Substitutions in a nanobody against a Tenacibaculum PLAT domain-containing protein

Target sequence: MKEYLIWILLFTTATSSAQEKVFLNSGKTFKIEKKYYVNEIILNSDSTFIQRYYEFREKNGIESYKNSVPEIESNGTYSKSGKYYLFDQKSPNDFVNDYFKLTENKLIYLYCREGKWRKGARFKLKSE

Starting nanobody sequence: QVQLVESGGGLVQAGDSLRLSCAASGLTSRTVVMGWFRQAPGREREFVASISRRGSSTYGTDSVKGRFAISRDNAKNTMYLQMNSLKPEDTAVYYCAADGIRLRDDDPIYWGQGTQVTVSS

A model of the two together, with the target as the first chain:
């Protein structure tokens, strides 16, 4: 019983890891100061996700962001909720349930404001 | 809910030092940068200095470089601005600000109420 369950979990985990999708949102921001950023969301087939956020003083940081340490790294699970998806991020001091929509090549944040759904940040699926 | 409370302002003489504190509560996993702004009477609010969430990246506007130092203590959720060699032109209300990952189009910058710094010549 235990060995069978362990074997099944390892098999499903390996399958999920082979089918990750990476979505990127990047650009510059001028609100508090001029910076360049990369926001990376990794969706795995096992319904887990990782989000990493990077900031840079110089634009060239965007191209090579993986060589840097992210300012924020978070993880959790995602699930389907009707025709939308929901991030379930676990944090001791942060309760965040964010909705998103998936298309063939985009991840689009959704949020509810005053009874209406609105679109937020748009992430593009990374080729390869 | 994010709340920011500044303290440490006051009346000082040119050449003196002051240390401002910004006590933060309700910061989330999405807060990525904090900073200081200032507003002199009759002028627009201007950027002074910023510090990243990890504290590893700081930036100060040219007029304060070498004189002001920004730091943060994440265990206490508090940001500091050490102001040295103060000049009369540093006189302003100083505001603490916090900003996050922009996932929603209307994600705000959070602001404190401000603390007055007055530098006499």
């Amino acid at each position: 019983m235990k060995e069978y369950l362990i074997w099944i979990l390892l098999f499903t985990t390996a399958t999920s890891s082979a089918q990750e999708k990476v979505f990127l949102n990047s650009g510059k921001t001028f609100k508090i100061e001029k910076k360049y950023y990369v926001n990376e969301i990794i969706l795995n087939s096992d319904s887990t996700f990782i989000q990493r956020y990077y900031e840079f003083r110089e634009k060239n940081g965007i191209e090579s962001y993986k060589n840097s340490v992210p300012e924020i790294e978070s993880n959790g699970t995602y699930s389907k909720s009707g025709k939308y998806y929901l991030f379930d991020q676990k944090s001791p001091n942060d309760f965040v349930n964010d909705y998103f929509k998936l298309t063939e090549n985009k991840l689009i944040y959704l949020y509810c404001r005053e009874g209406k759904w609105r679109k937020g940040a748009r992430f593009k699926l990374k080729s390869e | 809910q994010v709340q920011l409370v500044e303290s440490g302002g006051g009346l000082v003489q040119a050449g003196d030092s002051l240390r401002l504190s910004c006590a933060a509560s309700g910061l989330t996993s999405r807060t990525v940068v904090m900073g200081w702004f200032r507003q002199a009477p009759g002028r627009e609010r201007e950027f002074v200095a910023s510090i990243s969430r990890r504290g590893s990246s700081t930036y100060g506007t040219d007029s304060v470089k070498g004189r002001f130092a920004i730091s943060r203590d994440n265990a206490k959720n508090t940001m500091y601005l050490q102001m040295n060699s103060l000049k009369p032109e540093d006189t302003a209300v100083y505001y603490c600000a916090a900003d996050g990952i922009r996932l929603r189009d209307d994600d705000p910058i959070y602001w404190g109420q401000g603390t007055q710094v007055t530098v006499s010549s």

The site on this Tenacibaculum PLAT domain-containing protein consists of strands and adjoining loops. The binder's CDR1 reaches target Asp94, Tyr53 and Ile72, its CDR2 meets target Glu33 and Glu71, and its CDR3 extends from target Lys31 and Ile32 to Tyr111 and Phe123. Residues are numbered sequentially along each chain, without an antibody numbering scheme.

Every structure and binding effect here is computed, and none is measured. Each design is built on and compared with the template, meaning the best design so far.

1. Would the design with S56N, in CDR2, be expected to bind less well than the template? Result: No, comparable binding is predicted, and the template stays. Binder Ser56 only grazes target Glu71, as does Asn56, so exchanging these small polar side chains seems to matter little. Elsewhere, binder Phe47 loses contact with target Glu33.

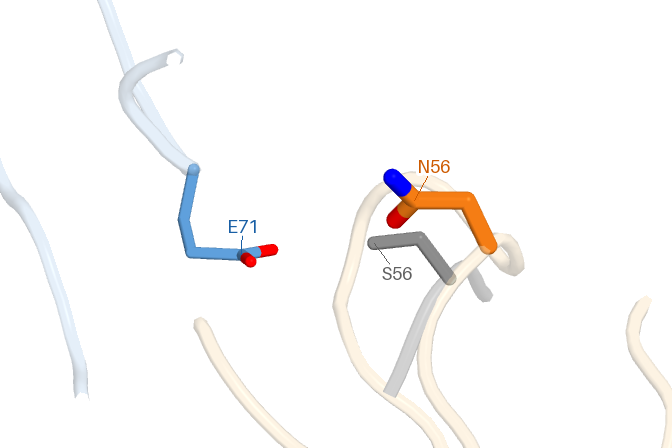
S56N beside target Glu71, with the old side chain in gray, the new one in orange and target residues in blue. The close-ups each come from a single predicted structure, whose polar contacts are dashed; only those that persist from model to model count as bonds in the text.

2. How would you describe the impact of V32H, in CDR1, on binding? Result: Strongly negative, by prediction, so it is dropped. Binder Val32 rests against target Tyr53 and Ile72, whereas the histidine design has no reliable placement on the target. A larger, more polar ring probably fits this hydrophobic patch poorly.

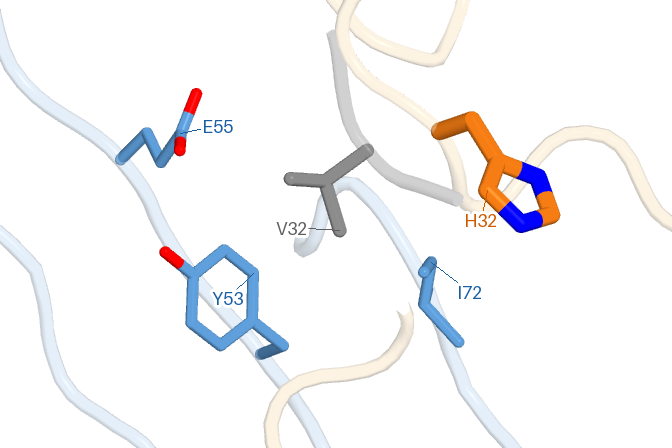
V32H overlaid on the template's pose, with target Tyr53, Glu55 and Ile72.

3. Do T28K and V32N, both in CDR1, improve binding, or are they a liability? Result: The pair is a predicted liability and is set aside. Binder Lys28 brushes target Asp94 just as threonine does, but Asn32 gives up valine's packing on target Tyr53 and Ile72. The binder shifts, its Arg53 gaining a salt bridge to target Glu55 while its Arg30 loses one to target Asp98. Lost hydrophobic contact is a plausible cause, though neither substitution is tested alone.

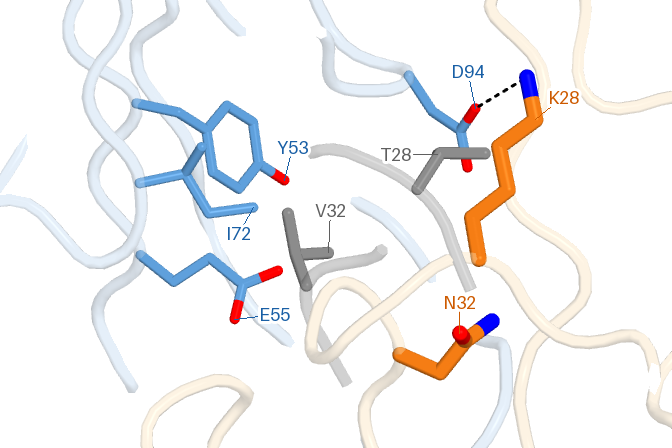
T28K and V32N with target Tyr53, Glu55, Ile72 and Asp94.

4. How does R102L, in CDR3, change binding? Result: It leaves predicted binding about as is, and the template stands. Binder Arg102 lies against target Lys31, placing positive charges together. Leucine removes that pairing and touches target Thr29 and Tyr37, while binder Asp106 and Asp107 gain salt bridges to target Arg118 and Arg113, respectively. Binder Ile101 loses target Ile72, which may offset these gains.

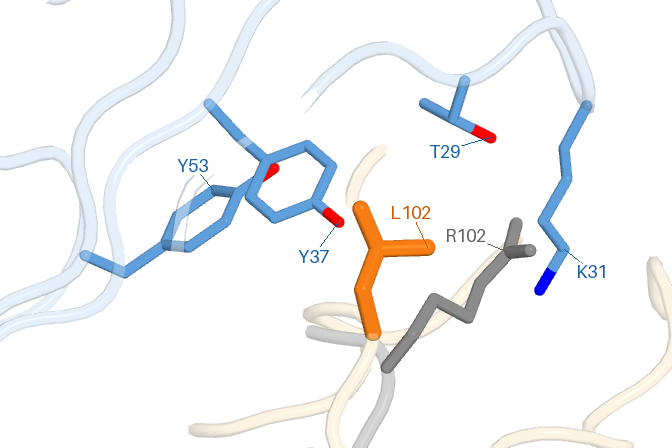
R102L with target Thr29, Lys31, Tyr37 and Tyr53.

5. Suppose S29M were introduced into CDR1. What would happen to binding? Result: It is predicted to weaken sharply, so serine stays. Binder Ser29 hydrogen-bonds to target Asp94 through both backbone and side chain. With methionine, no dependable complex is predicted. The likely reason is that a long, nonpolar side chain cannot replace a small hydroxyl beside a carboxylate.

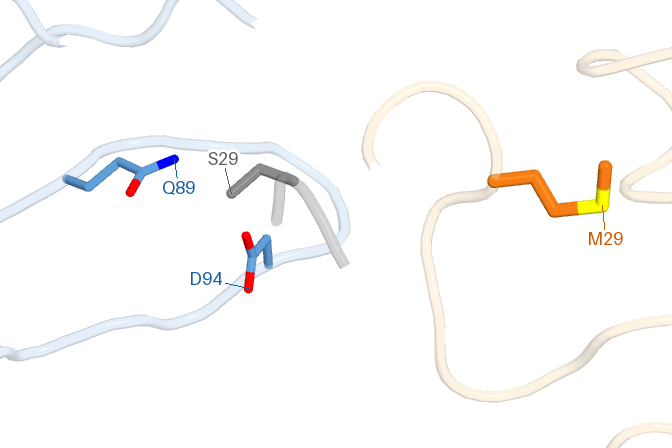
S29M overlaid on the template's pose, with target Gln89 and Asp94.

6. Does S57T, in CDR2, do anything to binding at all? Result: Yes, it strengthens predicted binding, and this design becomes the template. Binder Ser57 has no lasting target contact, but Thr57 hydrogen-bonds through its backbone to target Arg57. Neighboring binder Thr58 gains hydrogen bonds to target Glu33 and Arg57, although binder Phe47 and Tyr59 lose their respective packing on those residues. Branched threonine favors an extended backbone and may help position this segment.

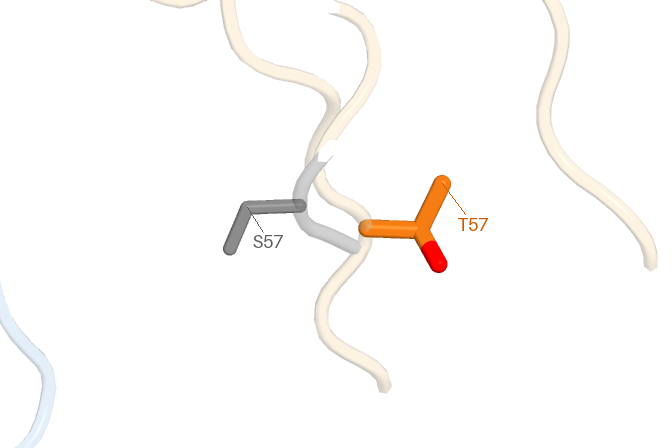
S57T, with no target residue close enough to be drawn.

7. Would the design with S29M be expected to bind less well than this new template? Result: Yes, much weaker binding is predicted, and the substitution is discarded again. Binder Ser29 in CDR1 now packs against target Asp94 as well as hydrogen-bonding to it, and methionine again leaves the binder without a convincing position. The CDR2 change evidently does not compensate.

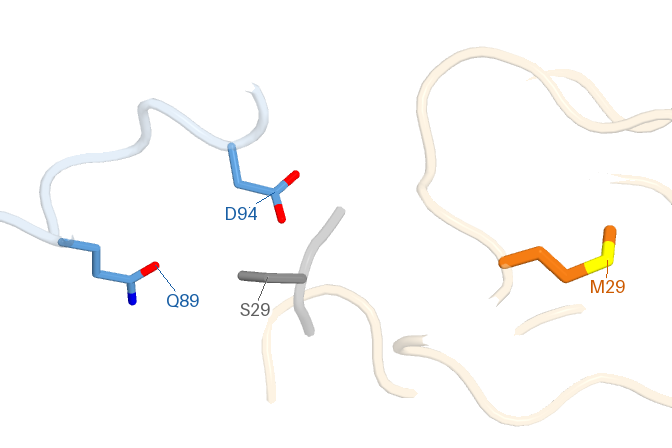
S29M overlaid on the updated template's pose, with target Gln89 and Asp94.

8. How would you describe the impact of R102D with D106W, both in CDR3? Result: Negative, most likely, and neither is kept. Replacing binder Arg102 with aspartate might seem to suit target Lys31, yet Asp102 only skims that lysine and target Ala121. Binder Trp106 forfeits aspartate's salt bridge to target Arg113 and finds no stable partner. Contacts appear to be traded for very little, but the blame cannot be divided.

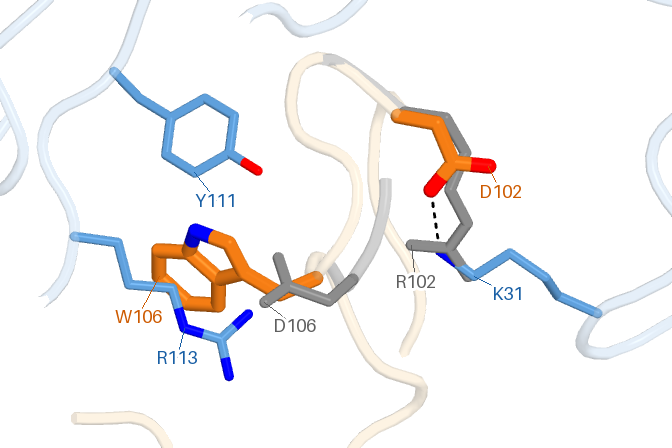
R102D and D106W with target Lys31, Tyr111 and Arg113.

9. Does R102P, in CDR3, improve binding, or is it a liability? Result: It improves predicted binding and joins the template. Where binder Arg102 crowds target Lys31, proline nestles against target Tyr37 and Tyr53. Binder Asp106 gains a hydrogen bond to target Tyr111, and binder Asp107 a salt bridge to target Arg113. Leucine also removes the charge without a clear benefit, so proline's advantage probably lies in its fit against the aromatic rings or its restraint of the loop.

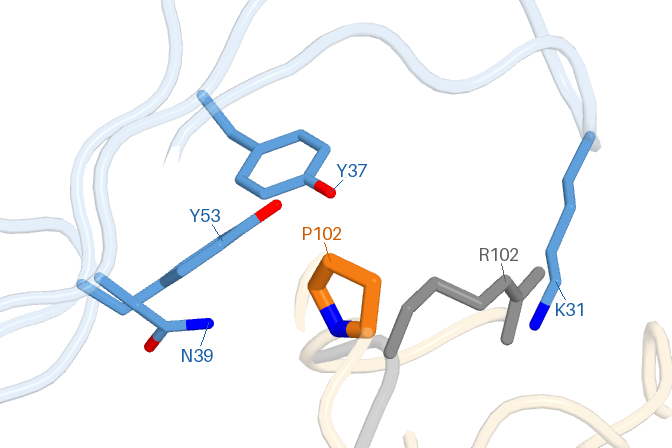
R102P with target Lys31, Tyr37, Asn39 and Tyr53.

10. Briefly, how does V32K, in CDR1, change binding? Result: It severely erodes predicted binding, so valine remains. Binder Val32 now touches target Tyr53, Glu71 and Ile72, while the lysine design yields no trustworthy arrangement, despite the nearby acid. Together with the histidine and asparagine designs, this suggests a need for a compact, nonpolar side chain.

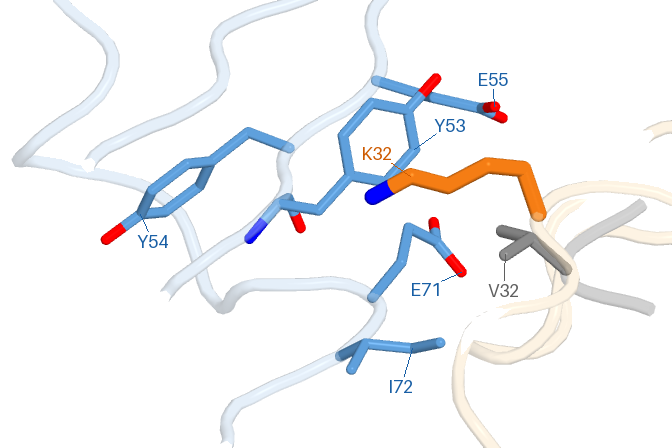
V32K overlaid on the template's pose, with target Tyr53, Glu55, Glu71 and Ile72.

11. Suppose L103F and D106F were introduced into CDR3. What would happen to binding? Result: It is expected to fall steeply, and the template is retained. Binder Leu103 packs against target Tyr109 and Phe123 and pairs its backbone with target Ala121. Binder Asp106 hydrogen-bonds to target Tyr111 and forms salt bridges with target Arg113 and Arg118. With both phenylalanines, the binder cannot be placed with confidence. Extra bulk, lost charge or both could be responsible.

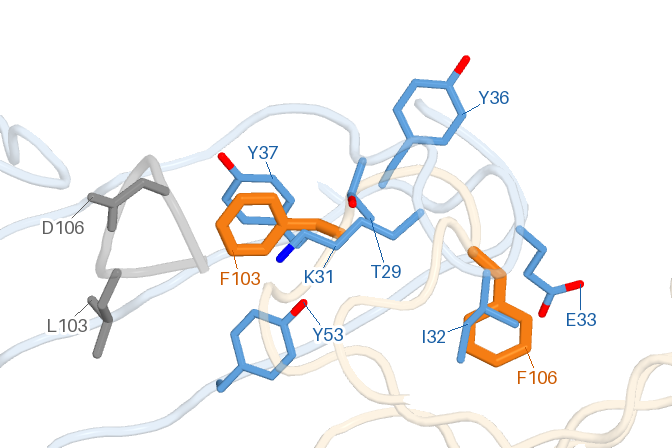
L103F and D106F overlaid on the template's pose, with target residues including Lys31, Ile32, Tyr37 and Tyr53.

12. Does R53L, in CDR2, do anything to binding at all? Result: Yes, it weakens predicted binding and is not adopted. Like arginine, binder Leu53 packs on target Ile72 and hydrogen-bonds through its backbone to target Glu71, so its own contacts do not explain the decline. The losses lie elsewhere: binder Leu27, Arg54 and Ile101 part from target Val96, Pro70 and Ile72, respectively.

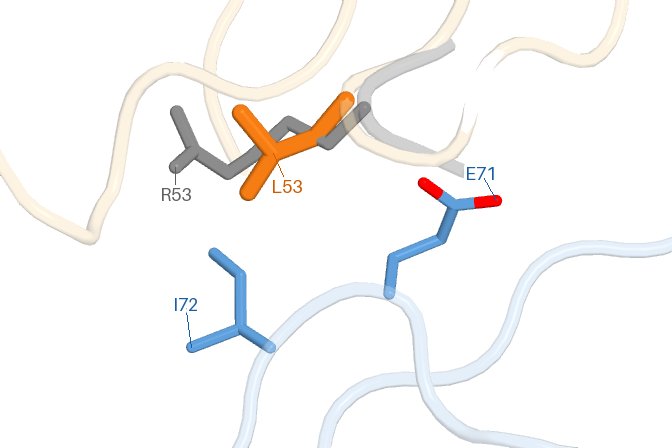
R53L with target Glu71 and Ile72.

13. Would the design with R53F in CDR2 and D106Q in CDR3 be expected to bind less well than the template? Result: No, comparable binding is predicted, and the template is unchanged. Binder Phe53 keeps the backbone bond to target Glu71 but leaves target Ile72. Binder Gln106 merely brushes target Arg113, giving up aspartate's salt bridges and its bond to target Tyr111. Binder Arg104 no longer sits near the like charge of target Arg113, which may compensate. Either way, Asp106 appears replaceable in this combination.

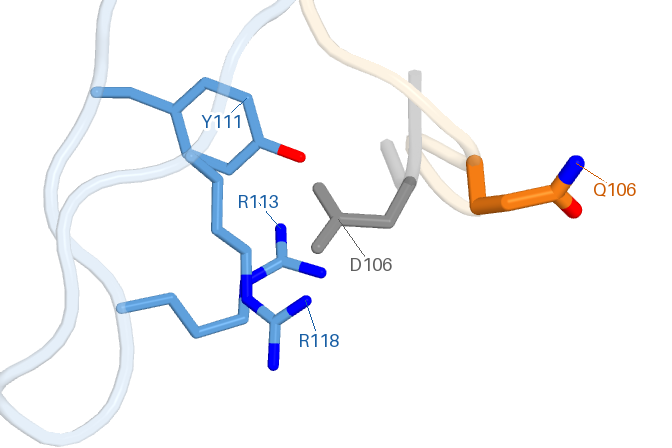
D106Q with target Tyr111, Arg113 and Arg118.

14. How would you describe the impact of A97D, at the base of CDR3? Result: Negligible, most likely, and alanine stays. Binder Ala97 and Asp97 both contact target Ile32. Binder Phe37 loses that isoleucine, and binder Asp106 and Asp107 lose bonds to target Tyr111 and Arg113, respectively. The contacts do not explain why these losses, and a charge beside a hydrophobic residue, are tolerated.

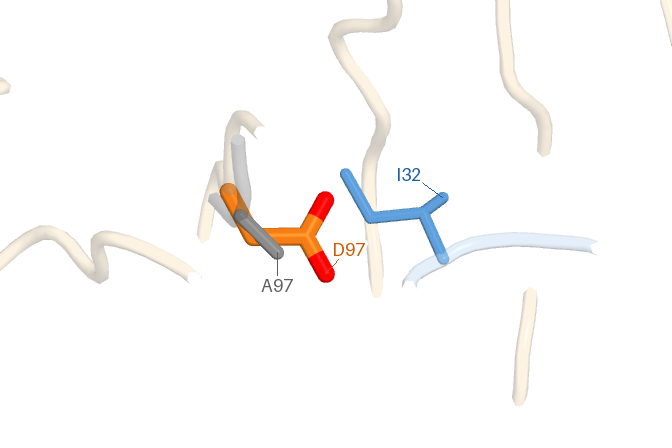
A97D with target Ile32.

15. Do V33T in CDR1 and D105P in CDR3 improve binding, or are they a liability? Result: Together they improve predicted binding, and both enter the template. Binder Thr33, similar in shape to valine, keeps the packing on target Ile32 and adds a hydrogen bond to target Lys35. Binder Pro105 trades aspartate's backbone bond to target Tyr111 for packing against it, still touches target Gly120 and may stiffen the loop. Binder Thr28 and Ser29 also gain backbone bonds to target Asp94. Neither substitution can be credited alone.

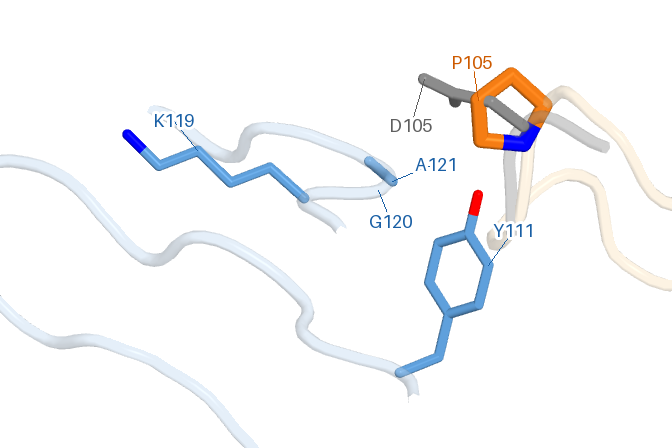
D105P with target Tyr111, Lys119, Gly120 and Ala121.

16. In short, how does D99E, in CDR3, change binding? Result: Predicted binding stays about the same, so aspartate is retained. Like binder Asp99, glutamate packs on target Lys31 and Ile32 and hydrogen-bonds to the latter's backbone. Its longer reach adds a salt bridge to target Lys35, whose benefit may be offset by the cost of desolvating and ordering flexible charged side chains.

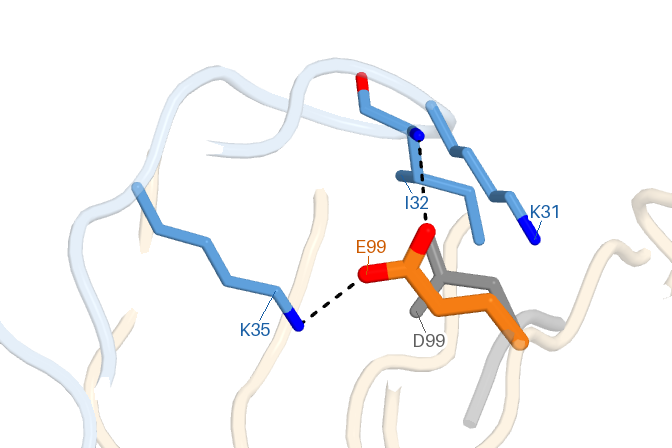
D99E with target Lys31, Ile32 and Lys35.

The best design overall is design 15, carrying V33T, S57T, R102P and D105P. Its interface is modelled with confidence, and it is predicted to bind far better than the starting nanobody.

Final sequence: QVQLVESGGGLVQAGDSLRLSCAASGLTSRTVTMGWFRQAPGREREFVASISRRGSTTYGTDSVKGRFAISRDNAKNTMYLQMNSLKPEDTAVYYCAADGIPLRPDDPIYWGQGTQVTVSS

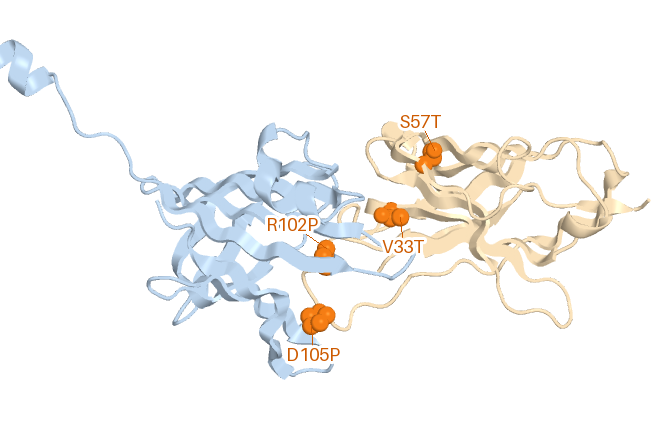
The whole final complex, with the target in pale blue, the binder in pale orange and side chains that differ from the start as orange spheres.

What does this target want from a binder? In CDR1, the predictions favor a small hydrogen-bonding serine at 29 facing target Asp94 and a compact hydrophobic valine at 32 against target Tyr53 and Ile72. In CDR2, they favor threonine at 57 near target Arg57, and arginine over leucine at 53. In CDR3, they favor proline at 102 against target Tyr37 and Tyr53, with Leu103 retained against target Tyr109 and Phe123. Binder Thr33 and Pro105 are favored as a pair, meeting target Lys35 and Tyr111, respectively.

The predictions argue against methionine at binder position 29 and polar or charged side chains at 32. Aromatic residues at 106 also warrant caution, though they appear only alongside other substitutions. Added salt bridges do not reliably improve predicted binding here, and the favored substitutions all bring compact, uncharged side chains that probably fit closely or steady the backbone.